The target is a zinc finger/thioredoxin putative domain-containing protein from the FCB group.

Target sequence (residues cited without a prefix): MIVACPKCGKRYQVPDEKIGDAPRRLRCRNCSEIFTVAPSSTPPPQKPSSEPVEESSTARARRLARVLASDMVVYNKETVDKARREGNLAEVMCAEIDRSWQLWKSRFPEEAVNRSDLFRDALREILAAGSDDFDGWEP

Starting antibody Fv (heavy chain H: and light chain L:, each numbered sequentially): VH: EVQLQQSGPELVKPGASVKMSCKASGYTFTRASTNWVKQSHGKSLEWIGRIIPGNSFIFYNQKFKGKATLTVDKSSRTAHMELRSLTSADSALYFCVRGEPDDDDAKEYWGQGTTVTVSS VL: DILLTQSPAILSVSPGERVSFSCRASQSVRNNFHWYQQRTNGSPRLVIKYASTLASGIPSRFSGSGSGTDFTLSINSVESEDIADYYCQQKSGSNLTFGGGTKLEIK

Every structure and binding outcome described here is computed, not measured.

The first variant combines H:E100T with L:Y50F, and predicted binding is essentially unchanged. H:Glu100 lies against the like-charged target Glu91, whereas threonine makes no lasting contact. L:Tyr50 hydrogen-bonds to Asn88, while phenylalanine, lacking the hydroxyl, rests on Glu86. Relief of repulsion may offset the lost bond. The starting design remains the parent.

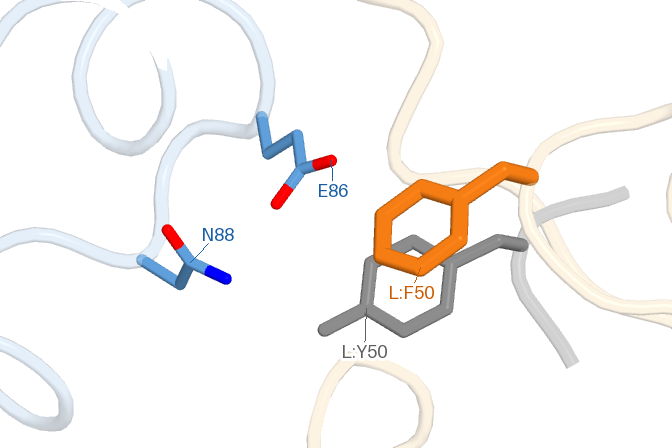
L:Y50F near Glu86 and Asn88, with the old side chain gray, the new one orange and target residues blue. Only one of the repeated predictions is pictured each time, with dashes for its possible hydrogen bonds; the description keeps to bonds found in a majority of the models.

Pairing H:I58T with L:G93R gives a predicted loss. H:Thr58 keeps the backbone hydrogen bond to Glu138 and adds another, and L:Arg93 replaces glycine's backbone bond to Asp132 with a salt bridge. However, H:Ser56 loses its bonds to Asp98 and Trp137, and L:Arg30 its bond to Arg84. The local gains appear to cost more elsewhere.

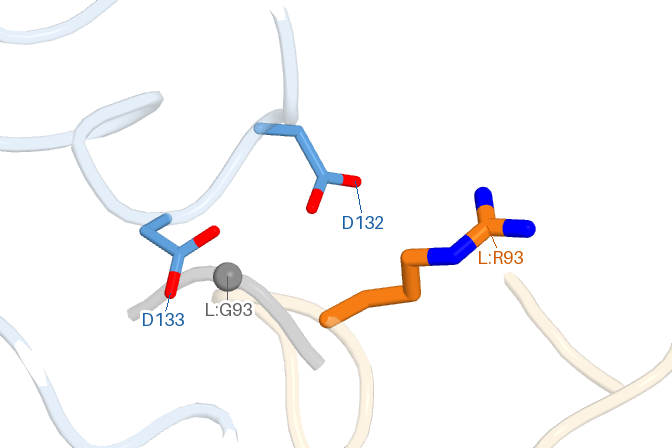
L:G93R beside target Asp132 and Asp133.

With H:F59N and H:E100M, the calculation finds little difference, and the parent is kept. H:Phe59 lies against Ala90, Gly136 and Trp137. Asparagine still touches Trp137 and hydrogen-bonds to the Gly136 backbone, which may compensate for the missing ring. H:Met100, like threonine before it, gives up Glu91 without finding another partner.

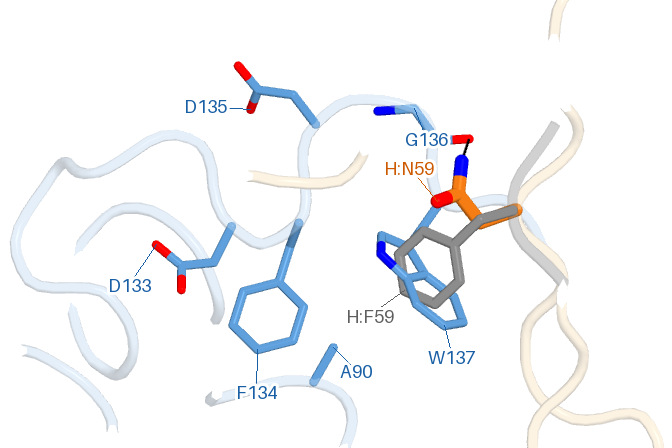
H:F59N with target Ala90 and Asp133 through Trp137.

The variant carrying H:F59Q and L:R30P is expected to be a much weaker binder. It cannot be placed reliably on the target, so only the parent's contacts offer clues. Glutamine removes the ring beside Trp137, while proline cannot reproduce the salt bridges from L:Arg30 to Asp132 and Asp133 or its bond to the Arg84 backbone. Either mutation could be responsible.

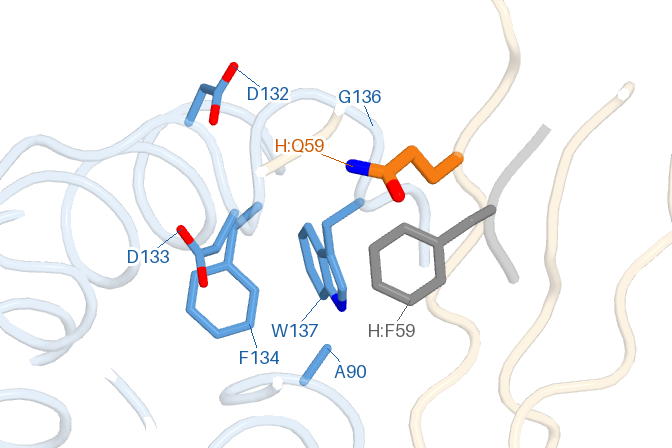
H:F59Q with target Ala90, Phe134, Gly136 and Trp137.

Together, L:R30K and L:S94R underperform in silico. Lysine retains the links to Arg84 and Asp133 but exchanges the Asp132 salt bridge for a hydrogen bond to Ser131. L:Arg94 lies against Asp135 and Gly136, in a loop that serine only grazes. Elsewhere, L:Lys91 loses its salt bridge to Glu91. Arginine's broad guanidinium group may span two aspartates better than lysine's amine, although L:R30K is not tested alone.

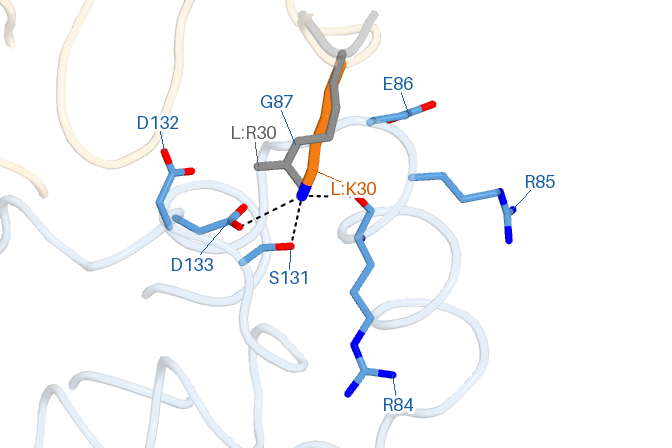
L:R30K among target Arg84, Ser131, Asp132 and Asp133.

When H:F57P joins L:S94T, the modelled interface deteriorates. H:Phe57 contacts Cys94, Ile97 and Trp137, but proline reaches only Trp137. Neighboring H:Ser56 and H:Ile58 also lose their hydrogen bonds to the target, suggesting that proline distorts CDR-H2. New contacts, including a bond from L:Thr94 to the Asp135 backbone, do not make up the difference.

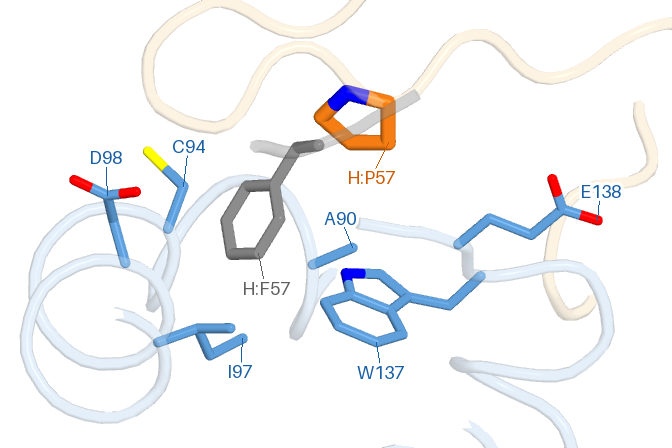
H:F57P with target Cys94, Ile97, Asp98 and Trp137.

The combination of H:F59I and L:N32Y is strongly disfavored by the calculation. No dependable model of the complex emerges. In the parent, H:Phe59 covers Ala90, Gly136 and Trp137, and L:Asn32 bonds to the Gly87 backbone. Branched isoleucine may fit the first site poorly, or tyrosine may crowd the second.

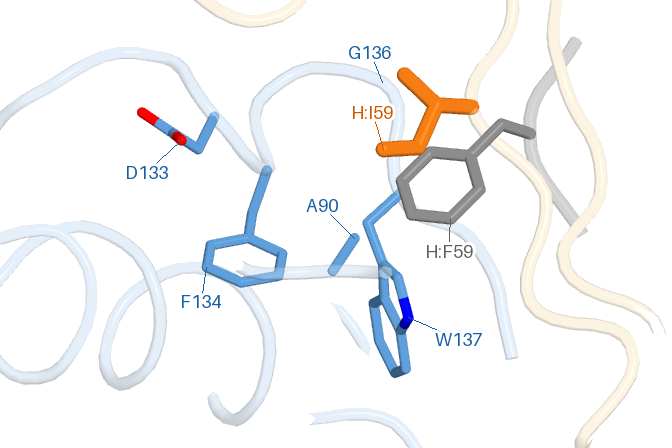
H:F59I near target Ala90, Phe134 and Trp137.

Introducing H:P101Y and L:N32L gives a large predicted gain. H:Pro101 has no consistent partner, whereas tyrosine extends from CDR-H3 onto Asn88 and Glu91. L:Leu32 trades asparagine's hydrogen bond for packing against Glu86 and Gly87. In addition, H:Arg31 meets Val92 and H:Ser33 bonds to Glu91, although H:Ser56 and L:Tyr50 lose hydrogen bonds. Broader coverage of this stretch plausibly explains the gain, with credit belonging to the pair. This variant becomes the parent.

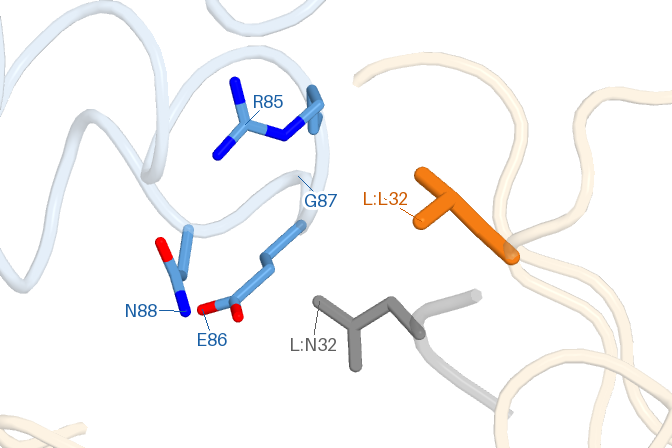
L:N32L beside target Arg85, Glu86, Gly87 and Asn88.

Against the new parent, H:R50D with L:S92Q underperforms badly in silico. Its position on the target is uncertain. H:Arg50 forms a salt bridge with Glu91 in the parent, so aspartate would put like charges together. Because L:Ser92 only brushes Asp132, the charge reversal is the likelier cause.

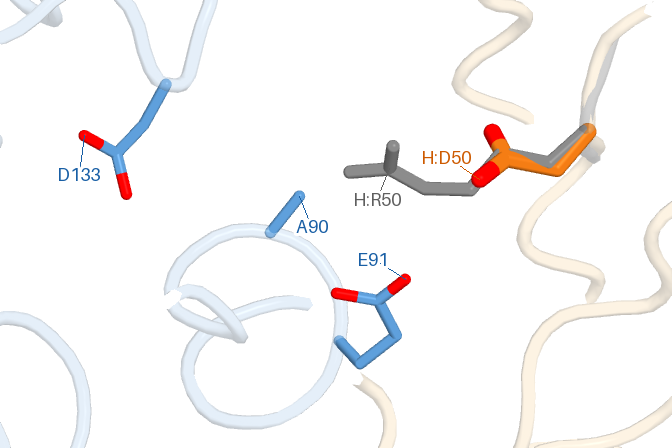
H:R50D, overlaid on the parent's pose, with target Ala90, Glu91 and Asp133.

A variant with H:R50G and L:Y50E shows a large predicted loss. Neither new residue holds a target contact, so both the salt bridge to Glu91 and the tyrosine's packing against Glu86 disappear. H:Arg31 and H:Ile52 also slip from Val92 and Glu91, respectively. Both mutations make the binder more negative, which probably suits this acidic patch poorly.

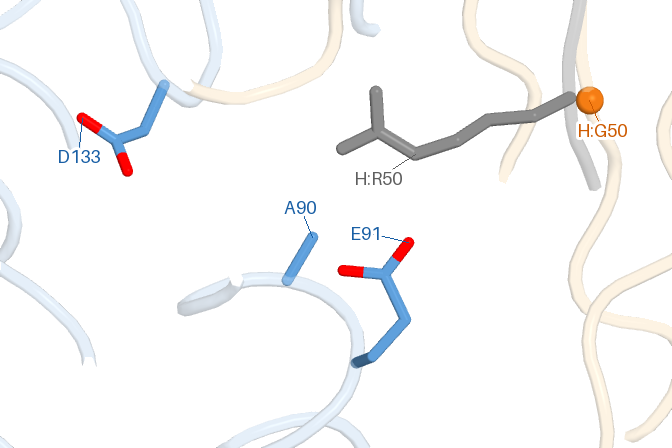
H:R50G near target Ala90, Glu91 and Asp133.

With H:F57M and H:I58K, the antibody is expected to be a stronger binder. In the current parent, H:Phe57 touches Ile97, Trp101 and Trp137. Methionine settles against Phe134 and Trp137, and H:Asn55 gains contact with Cys94. H:Lys58 loses isoleucine's backbone bond to Glu138 and only skims the target. Flexible methionine may fit the aromatic rings better, and lysine may complement nearby negative charge, but the contacts do not settle the cause. Both mutations are carried forward in a new parent.

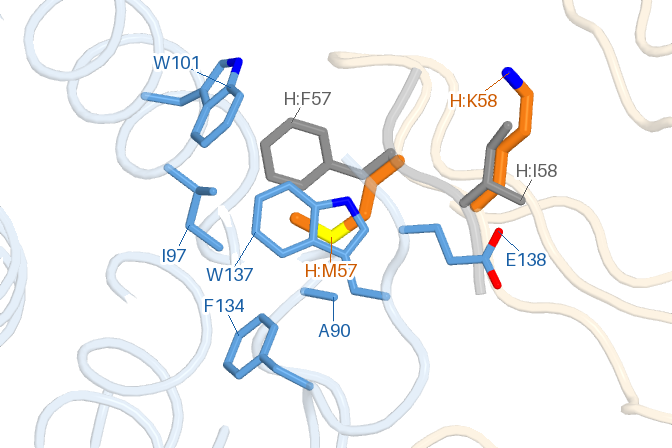
H:F57M and H:I58K with target Ile97, Trp101, Phe134, Trp137 and Glu138.

Adding H:R31F and L:L96T is about neutral in silico, and neither is retained. H:Arg31 rests on Val92, whereas phenylalanine merely grazes Glu91. Neither leucine nor threonine at L:96 engages the target. L:Lys91 and L:Gly93 lose hydrogen bonds to Gly87 and Asp132, respectively, with no evident net cost.

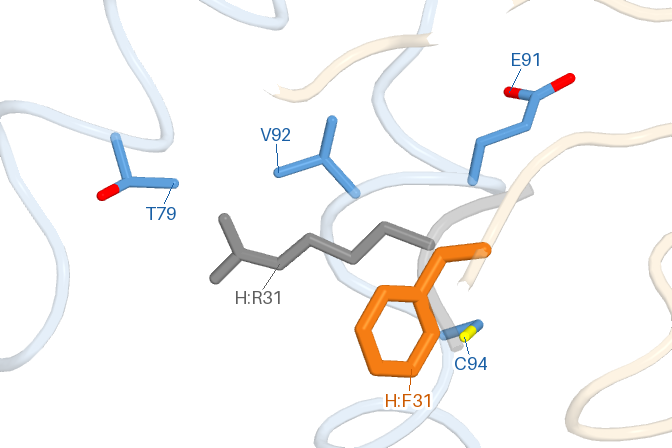
H:R31F with target Thr79, Glu91, Val92 and Cys94.

When H:R31F is paired with H:D104S, the variant is disfavored by the calculation. Phenylalanine now lies on Cys94 in place of arginine's contact with Val92. Serine gives up aspartate's glancing contact with Lys82, and H:Tyr101 leaves Asn88. Since H:R31F is tolerated in the preceding variant, H:Asp104 may help position CDR-H3, though no variant isolates it.

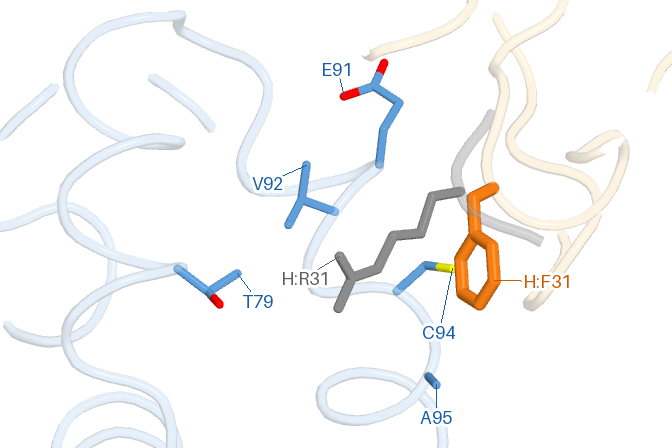
H:R31F with target Glu91, Val92, Cys94 and Ala95.

With H:S33Q and L:Y50Q, the modelled interface deteriorates sharply. H:Ser33 fits against Glu91 and hydrogen-bonds to it, while the longer glutamine scarcely makes contact. L:Gln50 loses both tyrosine's packing against Glu86 and its bond to that residue's backbone. H:Arg31 and H:Asn55 release Val92 and Cys94, respectively. A new salt bridge from L:Lys91 to Glu91 apparently cannot replace the lost fit.

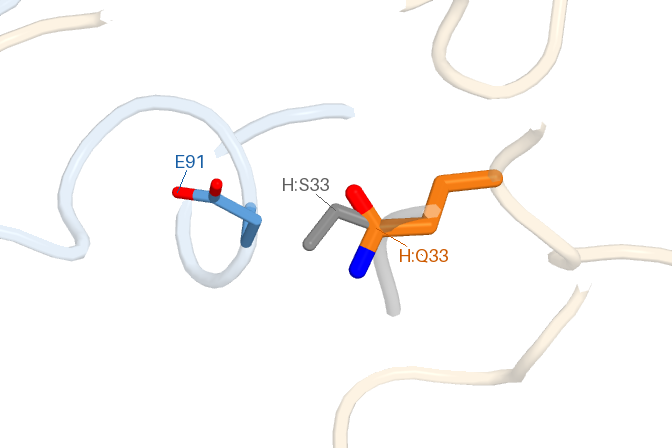
H:S33Q beside target Glu91.

The best design overall carries H:F57M, H:I58K, H:P101Y and L:N32L. Its interface is modelled with confidence, and it is expected to be a much stronger binder than the starting antibody.

Final sequence: VH: EVQLQQSGPELVKPGASVKMSCKASGYTFTRASTNWVKQSHGKSLEWIGRIIPGNSMKFYNQKFKGKATLTVDKSSRTAHMELRSLTSADSALYFCVRGEYDDDDAKEYWGQGTTVTVSS VL: DILLTQSPAILSVSPGERVSFSCRASQSVRNLFHWYQQRTNGSPRLVIKYASTLASGIPSRFSGSGSGTDFTLSINSVESEDIADYYCQQKSGSNLTFGGGTKLEIK

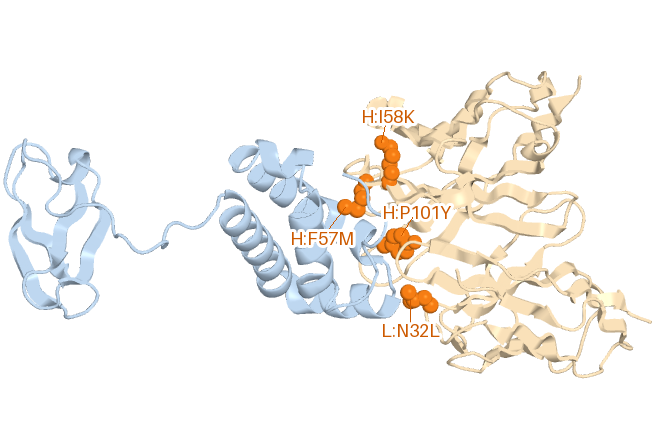
The final complex, with the target pale blue, the binder pale orange and the mutated side chains as orange spheres.

The predictions favor a binder that surrounds target Glu91 with a positive charge at H:50, a small hydrogen-bonding residue at H:33 and an aromatic ring at H:101. The nearby Glu86 and Gly87 suit packing from leucine at L:32, with tyrosine at L:50 also covering Glu86. Asp132 and Asp133 pair well with arginine at L:30. Phe134 and Trp137 suit hydrophobic partners, namely methionine at H:57, favored together with lysine at H:58, and phenylalanine at H:59, where asparagine also appears tolerable.

Because all mutations come in pairs, warnings about single positions remain inferences. The calculations discourage proline at H:57 or L:30, acidic residues facing Glu86 or Glu91, removal of H:Arg50, and glutamine at H:33 together with L:50. A new salt bridge or hydrogen bond should always be weighed against the contacts lost across the rest of the modelled interface.